The target was a bacterial ComF family protein.

Target sequence: MPVFDRTFAGFIYSQPTQGLIQRFKFHGDLAAGRLLSTRLAEELQHSIREWPECMLPVPLHWLRQWRRGFNQAELIARDVAHALALEYQNVLKRTRATQSQSELPARQRAGNVRGAFSLRSVDQLPSHVALVDDVMTTGTTLNECARVLKNSGVERVDVWVVARA

Starting nanobody, numbered sequentially like the target: QVQLQESGGGLVQPGGSLRLSCAASGLTSSYYLRSWYRQAPGKERELVATTYGGDDLIQYADSVKGRFTISRDNAKNTVSLQMNSLKPEDTAVYYCNLFSLSSGIISEYWGQGTQVTVSS

This is the structural model for those sequences.
């Protein structure tokens, strides 16, 4: 059972949206990212009654960030925050893995993201935040981020994604 | 229904220039993404250039940066691709592509393509 509260999505993950997300994610098409972010912001304005105090993009691992050159979740959060006049903060970080998945016991390999995220050093987080990501499939990554945030005292964690599978 | 019409393809010598145009009819939204793709024989279709209709974001494939320029005329709903310093490797069918956002729905449209041949 997920520990995040409400999920908002701009789209169901299907064509033609799937192709547009792939352009953004794998081909660096920032213009595609802007269109997707415009839709998410519109959906949020129609659907939300209780606004979070800030947005928190889901981080990439540093090596993937280096190779890709950007974090899609952060770019989405920046565009949406600008459109909605909200704050965003990069307070989550992906914990460096010290061993490969192939070295984990079998019961720990499938879907196990426990310990993959931590908080950067911050004075205080607000009581209501929104996690931002590009695509939600199983929600396992978002659930681990939400667990870390709630363990730190955050009361409500919503999820904002461009697409949900 | 949105329809896209490309024009401006043809045969040109290496080092030459061509200007492609793509007129769109039936657009009812201000939020759209205009792109040029190309597909050479035996290759997969690849993205060449993109512009977003909501602001001035523009992206190019690395292979065409500095040689190709995408531009748009919103009054005529036309996007153009100025192709300079053409090389034989630029030989392909060039396709106009559009994504529109209207009433919460993204729709994708393609033109039929225009041939560009760079040969001596």
């Amino acid at each position: 059972m997920p520990v995040f509260d409400r999920t908002f999505a701009g789209f169901i993950y299907s064509q033609p949206t799937q192709g547009l997300i792939q352009r953004f994610k794998f081909h660096g098409d920032l213009a595609a990212g802007r269109l997707l972010s415009t839709r998410l912001a519109e959906e949020l304005q129609h659907s939300i009654r209780e606004w979070p105090e800030c947005m928190l993009p889901v981080p990439l691992h540093w090596l993937r960030q280096w190779r890709r050159g950007f974090n899609q979740a952060e770019l989405i959060a920046r565009d949406v925050a600008h459109a909605l006049a909200l704050e965003y903060q990069n307070v989550l970080k992906r914990t460096r893995a010290t061993q490969s998945q192939s070295e984990l016991p079998a019961r720990q390999r499938a879907g196990n993201v426990r310990g993959a995220f931590s908080l950067r050093s911050v004075d205080q987080l607000p009581s209501h935040v929104a996690l931002v990501d590009d695509v939600m499939t199983t929600g396992t990554t978002l659930n681990e981020c939400a667990r870390v945030l709630k363990n730190s005292g955050v009361e409500r964690v919503d999820v904002w994604v461009v697409a949900r599978a | 229904q949105v329809q896209l019409q490309e024009s401006g393809g043809g045969l040109v010598q290496p080092g030459g220039s061509l200007r492609l145009s793509c007129a769109a009819s039936g657009l009812t939204s201000s939020y759209y993404l205009r792109s040029w793709y190309r597909q050479a024989p035996g290759k997969e279709r690849e993205l060449v250039a993109t512009t977003y209709g909501g602001d001035d974001l523009i992206q190019y494939a690395d292979s065409v940066k500095g040689r190709f320029t995408i531009s748009r005329d919103n009054a005529k709903n036309t996007v153009s691709l100025q192709m300079n310093s053409l090389k034989p490797e630029d030989t392909a069918v060039y396709y106009c592509n559009l994504f529109s956002l209207s009433s919460g729905i993204i729709s994708e449209y393609w033109g039929q393509g225009t041939q560009v041949t760079v040969s001596s």

Everything said here about structures and binding came from computational prediction, not measurement.

## Step 1: position 106

The Ile106Leu variant, altered in CDR3, probably bound much more strongly than the starting nanobody. Isoleucine had rested on target Phe11 and Leu35. Leucine kept Phe11 and exchanged Leu35 for Pro16, Thr17 and Leu20, suggesting that branching farther from the backbone suited this largely nonpolar patch. Binder Tyr31 and Thr50 also gained hydrogen bonds to target Glu42 and Asp29, respectively. This variant became the reference.

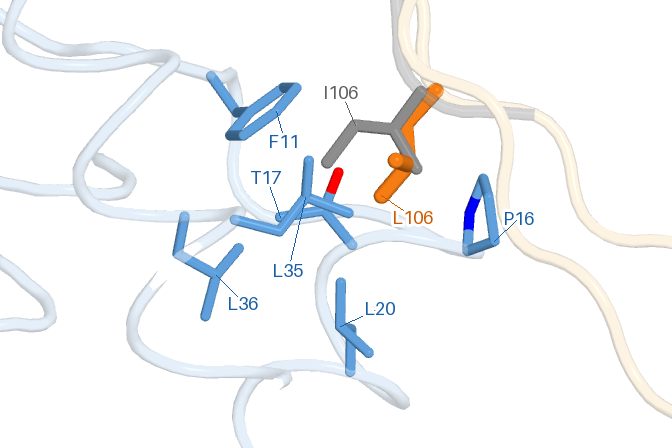
Ile106Leu, with the old side chain in gray, the new one in orange, and target residues including Phe11, Pro16, Thr17 and Leu20 in blue. Only one of the repeated predictions is pictured each time, with dashes for its possible hydrogen bonds; the text goes by what most predictions agree on, which may be fewer bonds.

## Step 2: positions 55 and 104

As modelled, Asp55Leu+Gly104Leu was a large loss for binding. In CDR2, Asp55 had formed a salt bridge with target Arg34, which uncharged leucine could not replace. Leu104 in CDR3 only grazed target Arg39, much as glycine had. The missing charge pair was a plausible cause, though it was not tested alone. Neither substitution was kept.

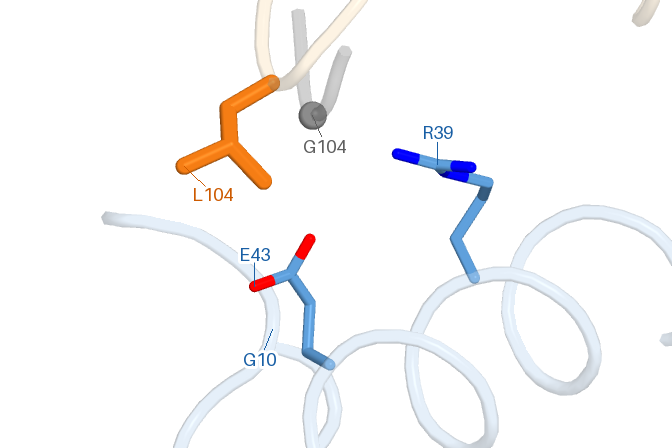
Gly104Leu near target Gly10, Arg39 and Glu43.

## Step 3: positions 99 and 106

Predicted binding after Phe99Ile+Leu106Ile was far worse than that of the reference. In CDR3, Phe99 had covered target Pro16 and Leu20, whereas the smaller isoleucine reached only Leu20. Restoring Ile106 gave up target Thr17, and binder Thr50 lost its hold on target Asp29. The reference stood.

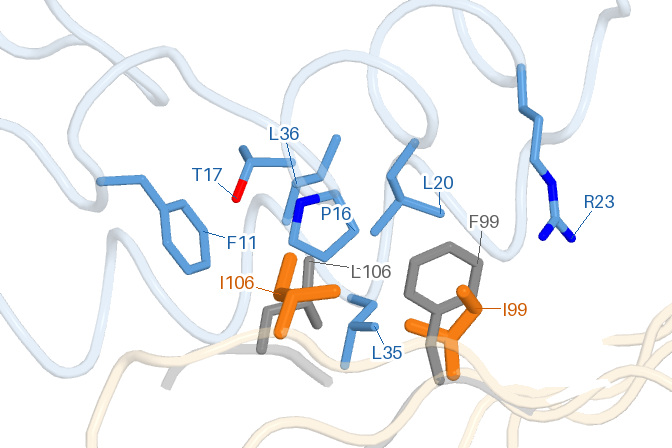
Phe99Ile+Leu106Ile among target Phe11, Pro16, Thr17 and Leu20.

## Step 4: positions 35 and 99

In the model, Ser35Trp+Phe99Tyr appeared to leave the nanobody much worse at binding. The small Ser35 of CDR1 had hydrogen-bonded to target Arg23. Tryptophan instead pressed against target Leu20, Arg23 and Asp29, bonding to Asp29, while Tyr99 added a hydrogen bond to the target's Pro16 backbone. Despite these and other new contacts, binder Thr50 lost its own bond to Arg23, so the extra bulk may have disturbed the polar network around that arginine. The pair was dropped.

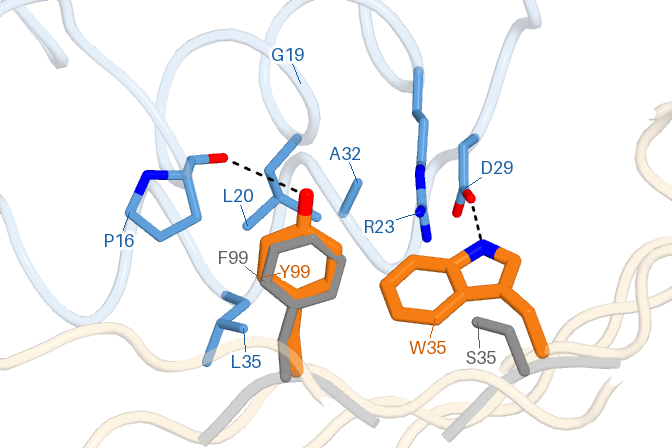
Ser35Trp+Phe99Tyr beside target Pro16, Leu20, Arg23 and Asp29.

## Step 5: positions 52 and 106

The calculations indicated that Tyr52Asn+Leu106Tyr strongly disfavored complex formation. Tyr52 in CDR2 had lain against target Arg34 and Leu35 and hydrogen-bonded to Thr38. Asparagine may have been too short for that role, or tyrosine too large for the Leu106 site, but the variant could not be placed reliably enough to tell. It was set aside.

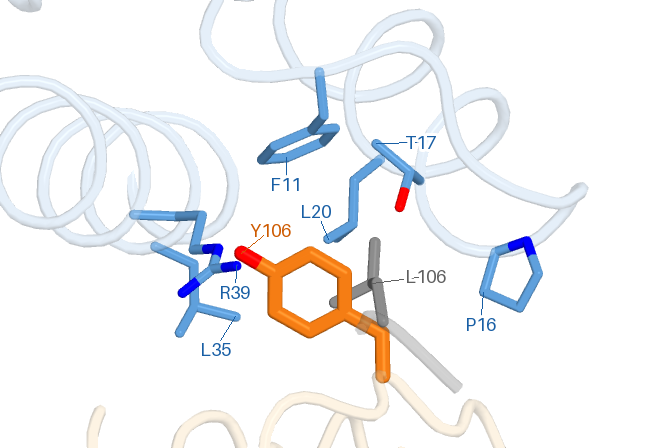
Leu106Tyr with target Phe11, Pro16, Thr17 and Leu20.

## Step 6: positions 59 and 100

What Gln59His+Ser100Ala did, according to the prediction, was boost binding. In CDR2, Gln59 had touched target Gly28, Asp29 and Leu30. Histidine stayed against Asp29 and hydrogen-bonded to the Gly28 backbone, as glutamine had in the starting design; its stiffer ring perhaps held that bond more steadily. CDR3 position 100 made no lasting target contact before or after. The two effects could not be separated, and both substitutions entered the reference.

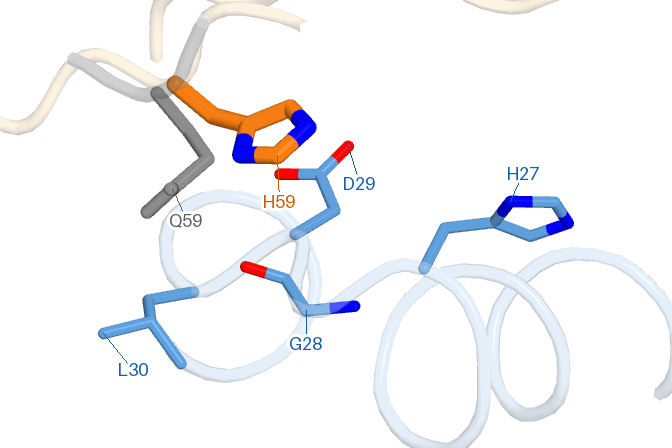
Gln59His beside target His27, Gly28, Asp29 and Leu30.

## Step 7: positions 33 and 106

The Leu33Phe+Leu106Tyr variant probably bound much less strongly than the reference. Leu33 in CDR1 had nestled among target Leu20, Ala31, Ala32 and Leu35. Aromatic rings might have overfilled either leucine's site, although the predicted arrangement was again too uncertain to show this. The reference was retained.

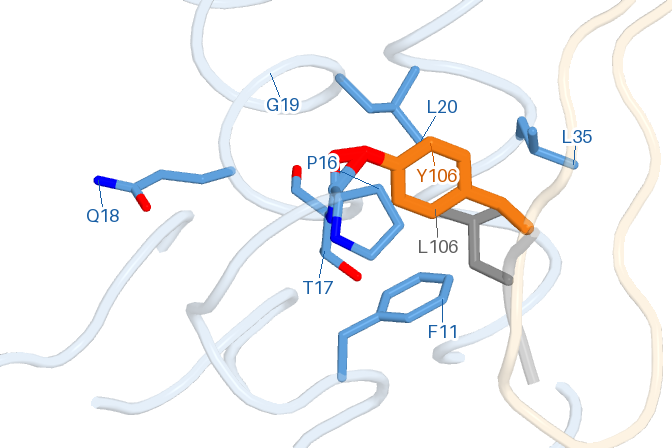
Leu106Tyr near target Phe11, Pro16, Gly19 and Leu20.

## Step 8: position 99

On the computed evidence, Phe99Gly was a major loss for binding. Removing the ring abandoned target Pro16 and Leu20, leaving only a glancing contact with Leu35, and binder Asn97 lost its hydrogen bond to target Arg23. The phenylalanine therefore seemed to supply nonpolar packing and perhaps to steady its neighbor. It was kept.

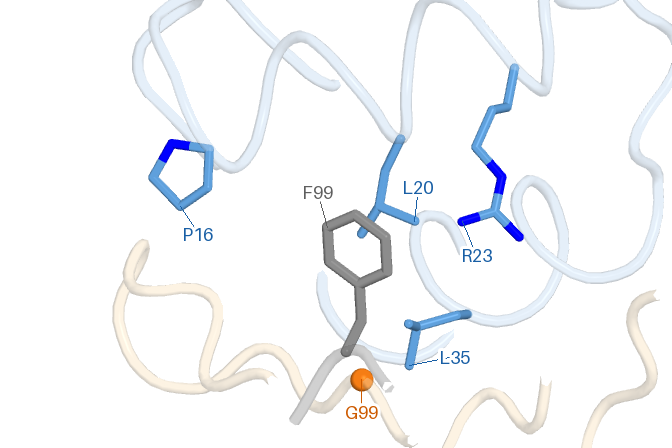
Phe99Gly with target Pro16, Leu20, Arg23 and Leu35.

## Step 9: position 104

Modelled binding after Gly104Trp was worse than that of the reference. Glycine had merely brushed target Gly10, Phe11 and Arg39, whereas tryptophan lay against Arg39. The added contact did not explain the decline; the loop may have needed glycine's backbone freedom. Gly104 remained.

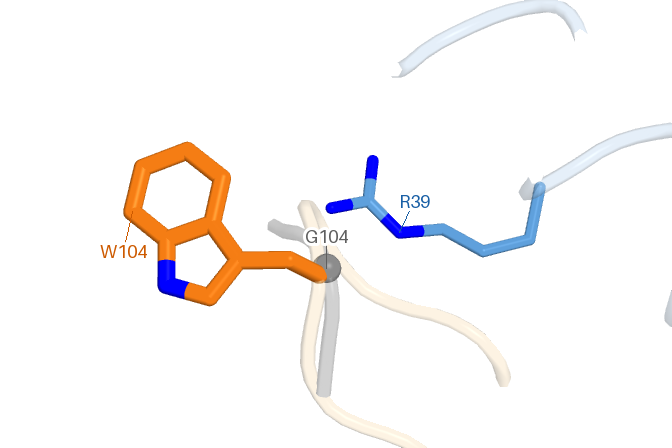
Gly104Trp beside target Arg39.

## Step 10: positions 99 and 101

In this prediction, Phe99Thr+Leu101Trp appeared to make the nanobody a poorer binder. Thr99 kept target Leu20 but lost Pro16, and the bond from binder Asn97 to target Arg23 vanished again. In CDR3, Leu101 had touched target Phe11, Leu35 and Arg39, but tryptophan missed Leu35. Either loss of packing could have mattered, and the reference stayed.

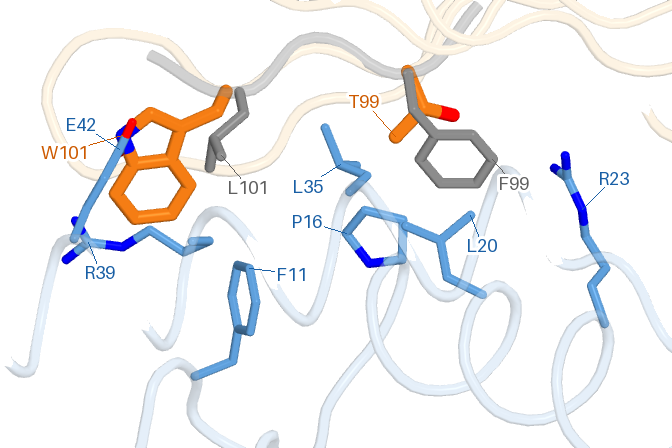
Phe99Thr+Leu101Trp among target Phe11, Pro16, Leu20, Leu35 and Arg39.

## Step 11: positions 33 and 108

Calculations suggested that Leu33Met+Glu108Tyr heavily disfavored the complex. The nanobody docked differently, with Met33 on target Pro16 and Leu20, away from leucine's other partners Ala31, Ala32 and Leu35. In CDR3, Glu108 had rested on target Pro16, while tyrosine only skimmed Phe11. Which substitution drove the shift was unclear, and neither was carried forward.

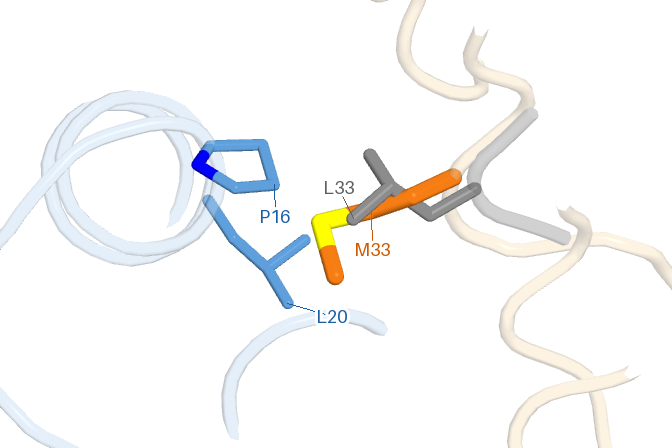
Leu33Met near target Pro16 and Leu20, with the old binder laid onto the new pose.

## Step 12: positions 101 and 104

The predicted effect of Leu101Phe+Gly104His was, basically, to reduce binding. Like tryptophan earlier, Phe101 retained target Phe11 and Arg39 but not Leu35. His104 hardly met target Arg39, and binder Tyr52 lost its hydrogen bond to target Thr38. Since replacing Gly104 alone had already been unfavorable, Phe101 could not be singled out. The reference held.

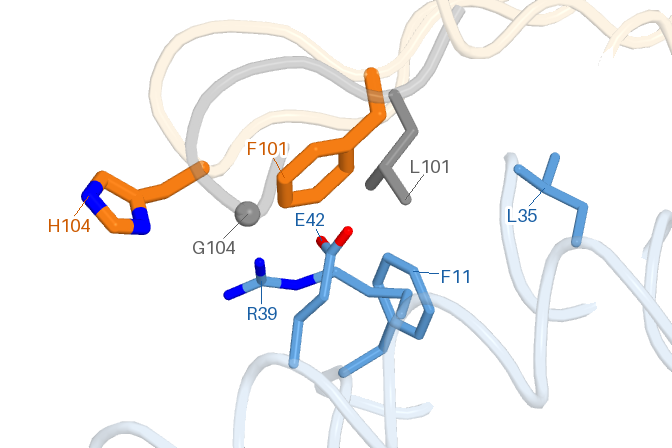
Leu101Phe+Gly104His near target Phe11, Leu35 and Arg39.

## Step 13: positions 35 and 50

The Ser35Tyr+Thr50Gly variant probably bound far more weakly. Tyr35 lay on target Leu20 and Asp29, trading serine's hydrogen bond to Arg23 for one to Asp29. Thr50 in CDR2 had bonded to both charged residues and touched target Ala31, all of which glycine gave up. The aromatic ring seemed a poor replacement for two small hydroxyl-bearing side chains, and the pair was discarded.

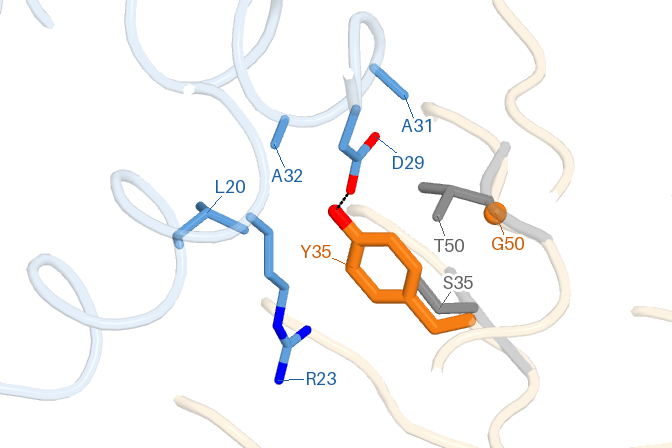
Ser35Tyr+Thr50Gly with target Leu20, Arg23, Asp29 and Ala31.

## Step 14: positions 99 and 104

As computed, Phe99Leu+Gly104Phe amounted to a large loss for binding. Leu99 still reached target Pro16 and Leu20, and Phe104 gained packing on Arg39, so the local contacts offered little explanation. Farther away, binder Leu47 and Thr50 stopped packing against target Asp29, and binder Tyr31 lost its bond to target Glu42. The reference was unchanged.

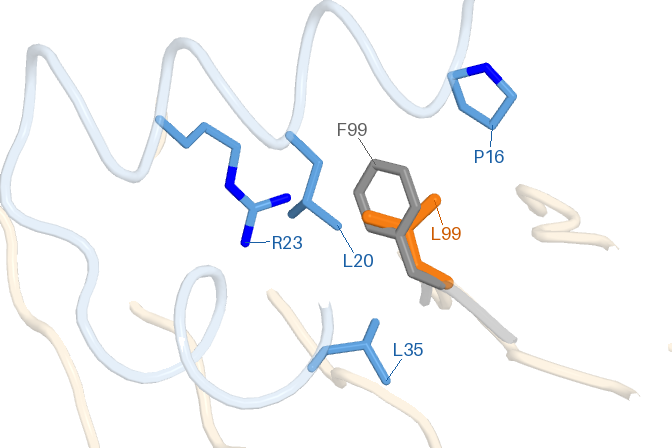
Phe99Leu beside target Pro16, Leu20, Arg23 and Leu35.

## Step 15: positions 53 and 57

Expected binding after Gly53Ser+Leu57Ser, both in CDR2, was better than that of the reference. Position 53 had no stable target contact in either form. Leu57 had touched target Leu30, Ala31 and Arg34, while serine kept only Ala31. Binder Phe99 gained packing on target Arg23, but the Tyr31–Glu42, Thr50–Arg23 and Leu101–Leu35 contacts between binder and target disappeared. The contacts thus did not account for the gain, which might have reflected loop shape. Both substitutions joined the reference.

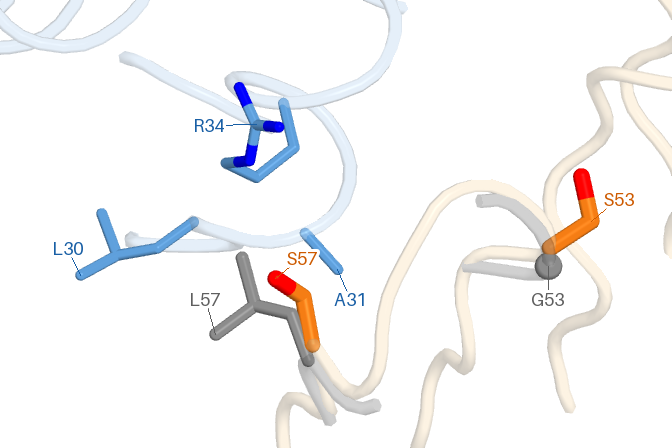
Gly53Ser+Leu57Ser near target Leu30, Ala31 and Arg34.

## Step 16: positions 31 and 33

In the model, Tyr31Leu+Leu33Asp appeared to leave the nanobody far less able to bind. Tyr31 in CDR1 had leaned on target Thr38, and Leu33 had filled the nonpolar site around target Leu20 and Leu35. Burying a charged aspartate there would probably be costly, but no dependable binding geometry emerged to confirm it. Neither substitution was adopted.

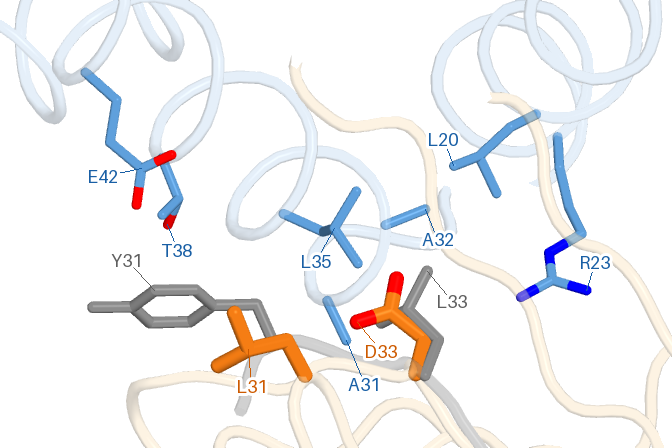
Tyr31Leu+Leu33Asp near target Leu20, Ala31, Leu35 and Thr38, with the variant laid onto the earlier design's pose.

## The resulting design

The best design came from step 15 and carried Gly53Ser+Leu57Ser+Gln59His+Ser100Ala+Ile106Leu. It was predicted to bind far better than the starting nanobody, through a confidently modelled interface.

Final sequence: QVQLQESGGGLVQPGGSLRLSCAASGLTSSYYLRSWYRQAPGKERELVATTYSGDDSIHYADSVKGRFTISRDNAKNTVSLQMNSLKPEDTAVYYCNLFALSSGILSEYWGQGTQVTVSS

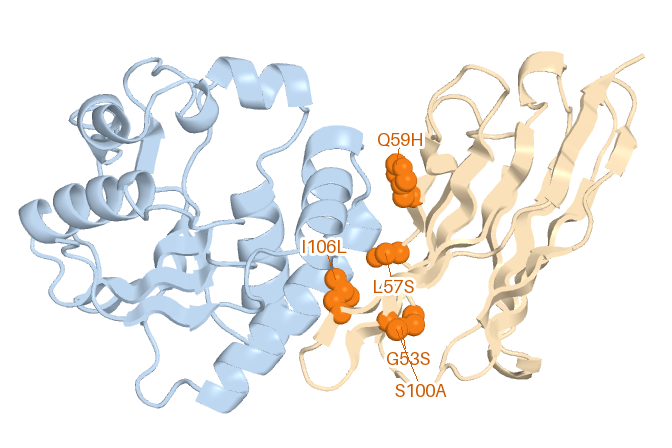
The final complex, with the target in pale blue, the binder in pale orange and the substituted side chains as orange spheres.

The predictions favored well-fitted hydrophobic side chains over the target's Phe11, Pro16, Leu20 and Leu35. Single substitutions gave the clearest support, for binder Leu106 and Phe99, while Leu33 and Leu101 completed the packing. Around target Arg23 and Asp29, the favored designs used compact polar residues at binder positions 35, 50 and 97, together with framework Tyr37. Binder Tyr52 hydrogen-bonded to target Thr38, Asp55 paired with target Arg34, and His59 bonded to the target's Gly28 backbone.

The predictions argued against shrinking Phe99 or putting bulk at Gly104. Less directly, because these changes came in pairs, they also disfavored aromatic rings at binder positions 35, 101 and 106, replacing Leu33 or Tyr52, and removing the charge of Asp55. Overall, they favored side chains matched to each site in shape and polarity over ones that simply touched more of the target.